# An antibody Fv against a bacterial calcium-binding protein

How does one binder satisfy a surface with opposite charges on neighbouring patches? On this bacterial calcium-binding protein, a helical stretch presents acidic and polar side chains, while the adjoining strands mix arginines, small hydrophobic groups and exposed backbone. Each polar group that an antibody covers gives up water and needs a partner in return.

The target sequence is: MIEEATVDAYNDEEQASGFLTMIQDHLPCSFTALVVGEPVQVVGFDFGEPYETIVMAVCRRKGKRYKINVTTLEWPGPPPQGAEWIEAYRAWLRGT

Our starting Fv is: VH: QVQLQQPGAELVKPGASVKLSCKASGYLSSKTYLHWVKQRPGHGLEWIGEINLYSGETNYNEKIQKKATLTADKSSSTAFMQLSSLTSEDSAVYYCARLRSGYYYDVWGAGTTVTVSS VL: DILLTQSPAILSVSPGERVSFSCRASQSTGAELHWYQQRTNGSPRLLIKYDIFRASGIPSRFSGSGSGTDFTLSINSVESEDIANYYCQQEYEGTITFGSGTKLEIK

Structure prediction before any mutation:
């Protein structure tokens, strides 16, 4: 999974783009997640501004949109489809 | 970075068929969906449908008359749209585009201009 | 099914003015709304995603706002390179819908 996300990527920025792509492609939105125990709707994934190396979840709660570091997400029940790609991203961050 | 390559123009006769291509390059996953969008001269953008580049799974806009058949060749990373029974109303620019989660298009082809000679 | 109505069809403004583009959905879906710019003879270019977030490389003079059924794209100081058509877009129940479009002209 890490190798697949980082194919032909030579620096952290390129490798993070690979993870964003894989997470975007494999986690269908929308779904409910927990952020510090609070339920939110995850509606997509993007980089944080101005940093293009941090993969973020785009969340909706009470009509408001905001970005949260994707590694902050917790699951209220079984993980959503494709959540293994978020775990691969966590593992990549620990090795970098 | 992903790029989508489309031929610039196709000239066809009324009643004929044409097959448009959209070749994707760069990093793509097995979940990559390519969308087709029509734009007639002086008009807005009209969604035609989508195809998964690797599985060939399709979904079409049910609100418009079906003119298009979408196919894909995963070995060449190329999506195709065949337009059949062409009339002057099919003269348009046809774009392919990549959909991201959140349902927006981050990459667009340059478009193929189809001219149906009357 | 969602209809996205943009108004007005044509905006004509002077350089340096603030301009706003309106997009109205026929019903509230909770779906995110996105904005595109299309210059003459060009492909659409993503400007704003998820209602309010600028796409990479988009100048800070562009901003998005709104929710529910009423969405706005704003340019706080129009430049000559901003002459283009502007489209909003949403997904609902597997269907992609584009707005009717607004053309920006510079006086």

Residues are numbered sequentially along each chain, not by an antibody scheme. All the structures here are modelled, so every effect on binding is a prediction, not a measurement.

At the outset, the heavy chain faces the helical side, with its Tyr27 against target Thr21 and Met22 and its Arg100 at target Gln24 and Asp25. The light chain covers the strands, with its Tyr50 over target Val43 and its Glu32 and Asp51 paired with target Arg65. Each step edits the current lead, the best design so far, and is judged against it.

## The heavy-chain loops and the helix

We begin with heavy-chain K31N/S101P and light-chain G30D, and computed binding goes down. Beforehand, heavy-chain Lys31 rests against target Asp25 and His26, heavy-chain Ser101 against target Gln24, and the backbone of light-chain Gly30 hydrogen-bonds to target Arg60. The edited Fv cannot be placed reliably, so we have no new contacts to read and cannot single out an edit.

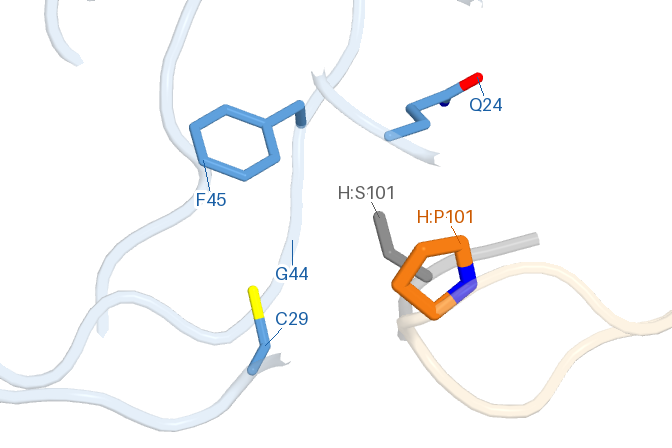
Heavy-chain S101P near target Gln24, Cys29 and Phe45, with the old side chain in gray, the new one in orange and target residues in blue. These views use one predicted model apiece and draw its polar contacts as dashes; the text counts only contacts that most of the models share.

Step two combines heavy-chain K31R/Y33V with light-chain L33N, and computed binding goes up. Heavy-chain Arg31 lies against target Asp25 and His26, as the lysine did, keeping a positive charge beside an acid. Position 33 makes no persistent target contact in either chain, before or after, while heavy-chain Tyr27 gains packing on target Gly18. The loops may be settling differently, but the credit belongs to the set. All three edits enter the current lead.

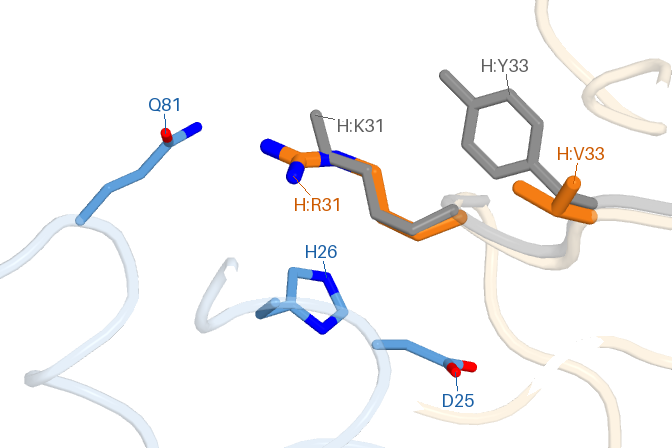
Heavy-chain K31R/Y33V with target Asp25, His26 and Gln81.

Next door, heavy-chain S30D leaves computed binding about where it was. The serine only grazes target His26, and the aspartate does the same. The added charge finds no firm partner, and we keep serine.

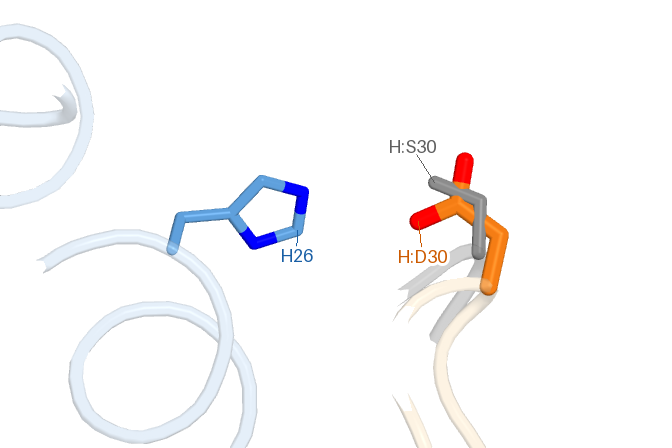
Heavy-chain S30D beside target His26.

Now try heavy-chain S30E: computed binding rises. Where serine brushed target His26, glutamate hydrogen-bonds to it, presumably because it reaches one methylene farther than aspartate. It also comes close to the like charge of target Glu4, a cost that the new bond seems to outweigh. Glu30 joins the current lead.

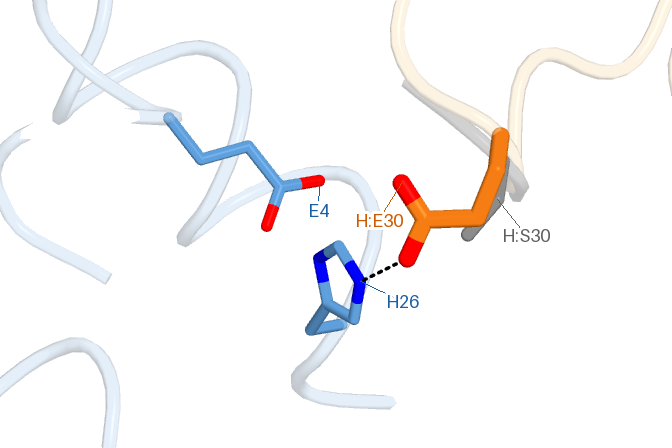
Heavy-chain S30E with target Glu4 and His26.

## Charges around the rim

Over in CDR-L2, light-chain S56D makes no real difference to computed binding. Ser56 hydrogen-bonds to target Glu52, whereas aspartate, a poor partner for another carboxylate, holds no lasting contact. That suggests the bond is worth little. The serine stays.

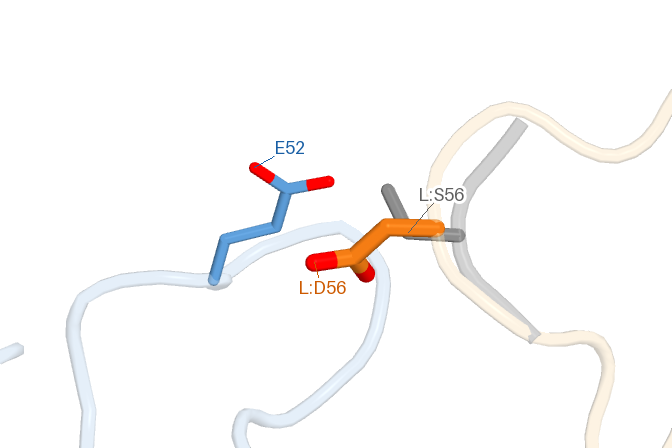
Light-chain S56D near target Glu52.

Step six takes light-chain G30D by itself, and computed binding goes up. Glycine offered only a backbone hydrogen bond to target Arg60. Aspartate keeps it, adds one from its backbone to target Arg65, packs against Arg60 and forms salt bridges with both arginines. A carboxylate is a natural match for these guanidinium groups, and we carry it forward. This edit was also part of step one, so that decline probably came from the accompanying edits or from the combination.

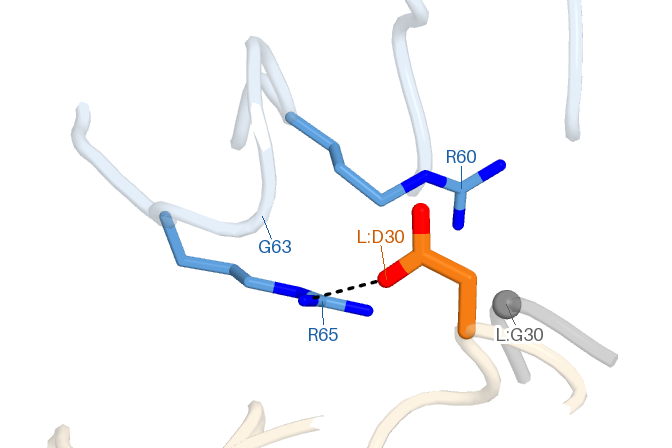
Light-chain G30D with target Arg60, Gly63 and Arg65.

With heavy-chain E30F, computed binding falls. Phenylalanine removes the like-charge encounter with target Glu4, which it just skims, but it also gives up the hydrogen bond to target His26. This fits the idea that the position rewards a polar group with enough reach, and that bulk is no substitute. We retain glutamate.

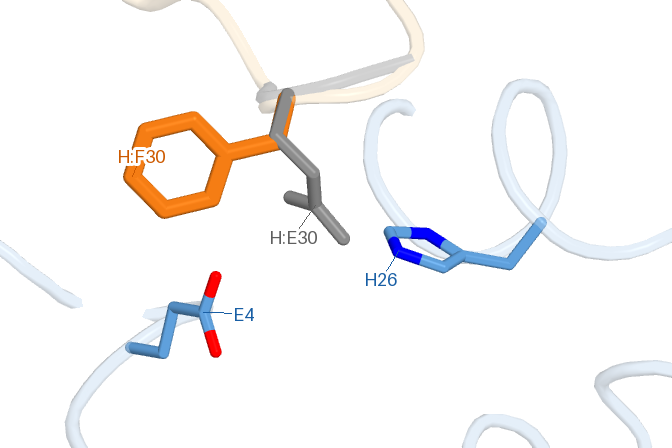
Heavy-chain E30F with target Glu4 and His26.

Then comes light-chain S56R, and computed binding holds roughly level. Arginine replaces the serine's hydrogen bond with packing and a salt bridge to target Glu52. Neither charge has mattered here, perhaps because water competes well for this loop residue. The current lead keeps Ser56.

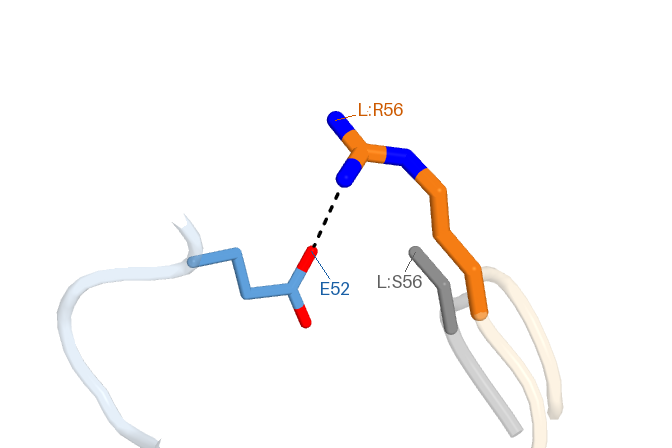
Light-chain S56R beside target Glu52.

## The strand face and CDR-H3

Step nine joins heavy-chain S101T to light-chain A31S/F53D, and computed binding drops sharply. In the current lead, heavy-chain Ser101 packs on target Gln24 and hydrogen-bonds to the backbone of target Phe45. Light-chain Ala31 grazes target Arg65, and light-chain Phe53 lies across target Arg65, Tyr66 and Lys67. No dependable pose emerges afterwards. Losing that broad aromatic contact is a plausible cause, but the edits are not separated, and we keep none.

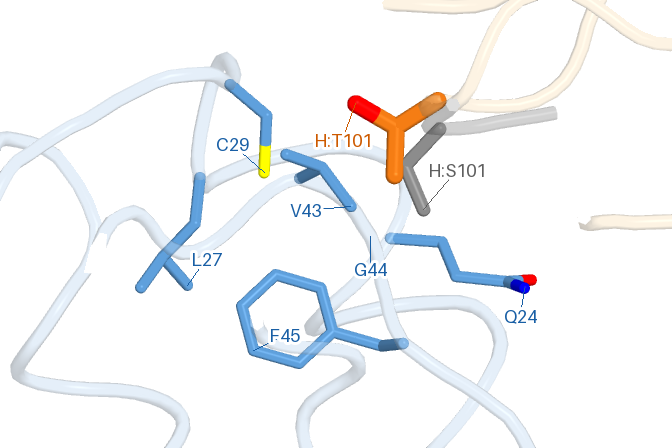
Heavy-chain S101T among target Gln24, Cys29, Val43 and Phe45.

A single edit, light-chain Y50S, sends computed binding steeply down. The tyrosine covers target Val43, Gly44 and Val58 and hydrogen-bonds to the backbone of target Phe45. Serine has a hydroxyl too, but it manages only faint contact with target Val58 and Arg65. Elsewhere, light-chain Asp30 loses its salt bridges and light-chain Ser56 its bond to target Glu52. The ring seems to seat the whole light chain, and it stays.

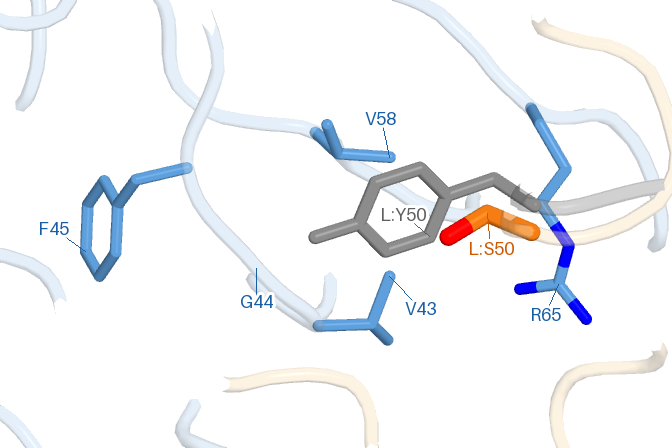
Light-chain Y50S over target Val43, Gly44, Phe45, Val58 and Arg65.

For heavy-chain G102Y, computed binding goes down a long way. Gly102 makes a backbone-to-backbone hydrogen bond with target Val43, while the tyrosine variant has no trustworthy placement. So close an approach may leave no room for a ring, or may need a backbone shape that glycine adopts easily. We keep glycine.

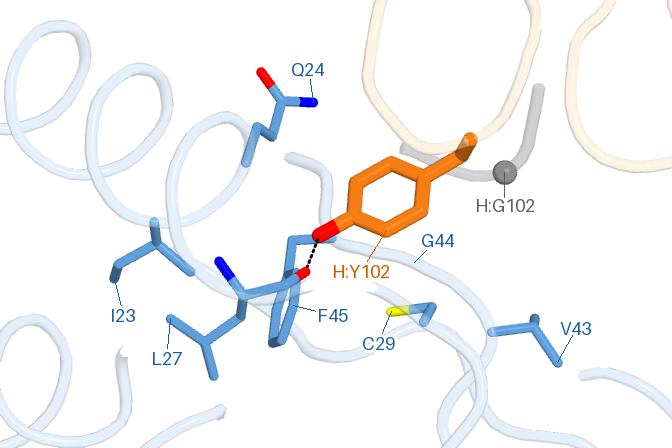
Heavy-chain G102Y with target Gln24, Cys29, Val43 and Phe45.

Step twelve is heavy-chain E30A/S101P/Y105F, and it brings a large fall in computed binding. Ala30 loses the bond to target His26. Pro101 still packs on target Gln24 but, having neither a hydroxyl nor a backbone NH, no longer bonds to target Phe45. Position 105 has no regular target contact either way.

The effects spread along the heavy chain. Its Arg31 gains a bond to the backbone of target Asp25, and its Arg100 packs on Gln24, but its Tyr27 loses a bond to the backbone of target Glu4 and its Ser29 loses packing on Met22. Light-chain Ser56 also releases target Glu52. We cannot divide the loss among the edits, and the current lead stands.

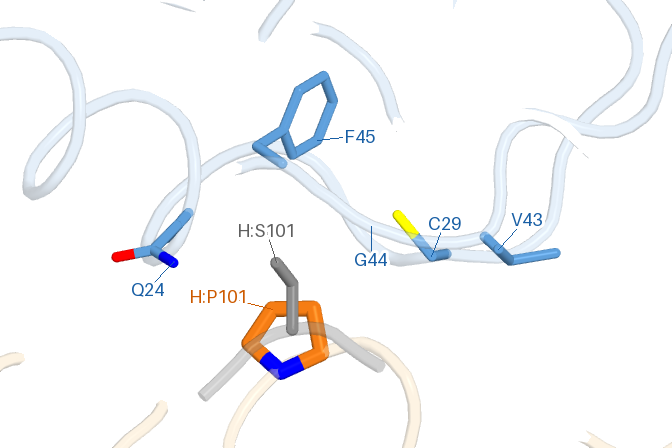
Heavy-chain S101P with target Gln24, Cys29, Val43 and Phe45.

## Around target Gln24 and Arg65

Under heavy-chain R100Y, computed binding goes down markedly. Arginine hydrogen-bonds to target Gln24 and forms a salt bridge with target Asp25, whereas tyrosine hardly meets Gln24. Heavy-chain Ser101 and Gly102 lose their bonds to the target backbone, and light-chain Asp30 loses its salt bridge to target Arg60. I infer that Arg100 both matches the helix's charge and positions CDR-H3. It remains in place.

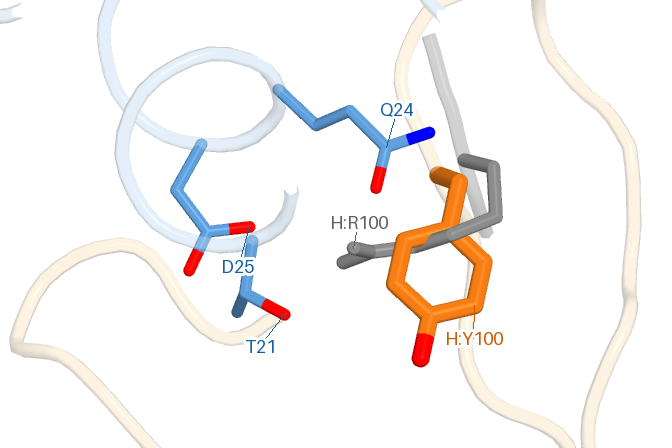
Heavy-chain R100Y with target Thr21, Gln24 and Asp25.

Heavy-chain S101N leaves computed binding essentially unchanged. Asparagine trades the serine's bond to target Phe45 for bonds to the backbone of target Gln24, Leu27 and Cys29, and packs on Gln24 and Cys29. Heavy-chain Arg100 now packs on Gln24 instead of hydrogen-bonding to it, and the backbone of light-chain Ala31 bonds to target Arg65. The exchanges apparently balance, and serine stays.

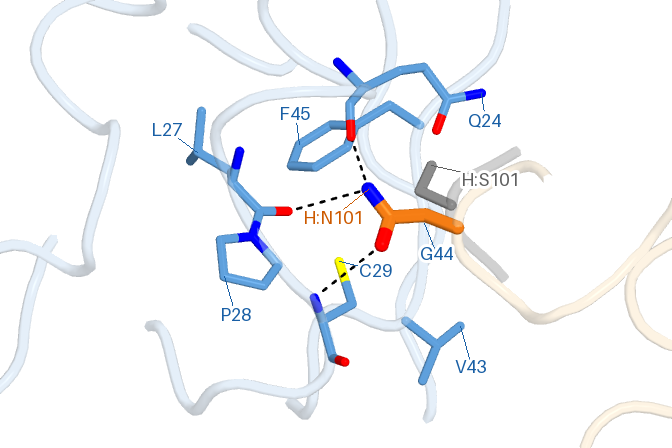
Heavy-chain S101N among target Gln24, Leu27, Cys29 and Phe45.

With light-chain E32Q/D51E/I52D, computed binding goes down heavily. Gln32 still packs on target Val43, but a hydrogen bond to target Arg65 replaces the glutamate's salt bridges to Arg60 and Arg65. Glu51 keeps the salt bridge to Arg65 without the aspartate's packing, and Asp52 loses the isoleucine's slight contact there. Light-chain Asp30 loses its bonds to Arg65, and light-chain Phe53 shifts from target Tyr66 to Val58. The net charge is unchanged, so placement of the acids probably matters, though no edit is isolated. We take none forward.

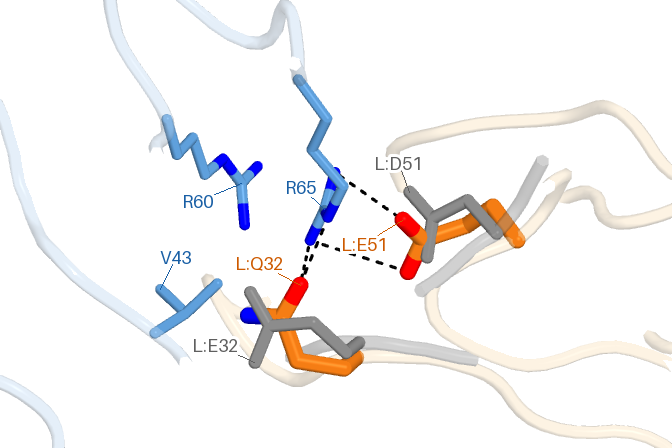
Light-chain E32Q/D51E with target Val43, Arg60 and Arg65.

## The interface as a whole

The best design overall is the one from step six, carrying heavy-chain S30E/K31R/Y33V and light-chain G30D/L33N. Its predicted binding is far stronger than that of the starting Fv, and its interface is modelled with confidence.

Its sequence is: VH: QVQLQQPGAELVKPGASVKLSCKASGYLSERTVLHWVKQRPGHGLEWIGEINLYSGETNYNEKIQKKATLTADKSSSTAFMQLSSLTSEDSAVYYCARLRSGYYYDVWGAGTTVTVSS VL: DILLTQSPAILSVSPGERVSFSCRASQSTDAENHWYQQRTNGSPRLLIKYDIFRASGIPSRFSGSGSGTDFTLSINSVESEDIANYYCQQEYEGTITFGSGTKLEIK

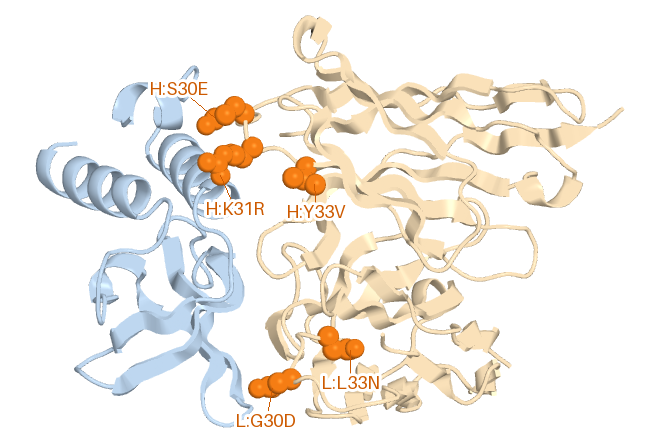
The final complex, with the target in pale blue, the binder in pale orange and side chains that differ from the start as orange spheres.

So what does this target want? On the helical side, the predictions favor arginine at heavy-chain 100 for target Gln24 and Asp25, and glutamate at heavy-chain 30 to reach target His26. Heavy-chain Tyr27 and Arg31 supply packing there, though neither is tested alone. Along the target's backbone, they favor glycine at heavy-chain 102 and a small hydrogen-bonding residue, serine or asparagine, at 101.

On the strands, the predictions favor tyrosine at light-chain 50 and carboxylates around target Arg60 and Arg65. The evidence is direct for light-chain Asp30, while the case for light-chain Glu32, Asp51 and the aromatic Phe53 rests on contacts and grouped edits. Light-chain 56 tolerates either charge.

The predictions argue against aromatic replacements at heavy-chain 30, 100 and 102, against shrinking light-chain Tyr50 and, less certainly, against proline at heavy-chain 101 or rearranging the light-chain acids that face the target's arginines.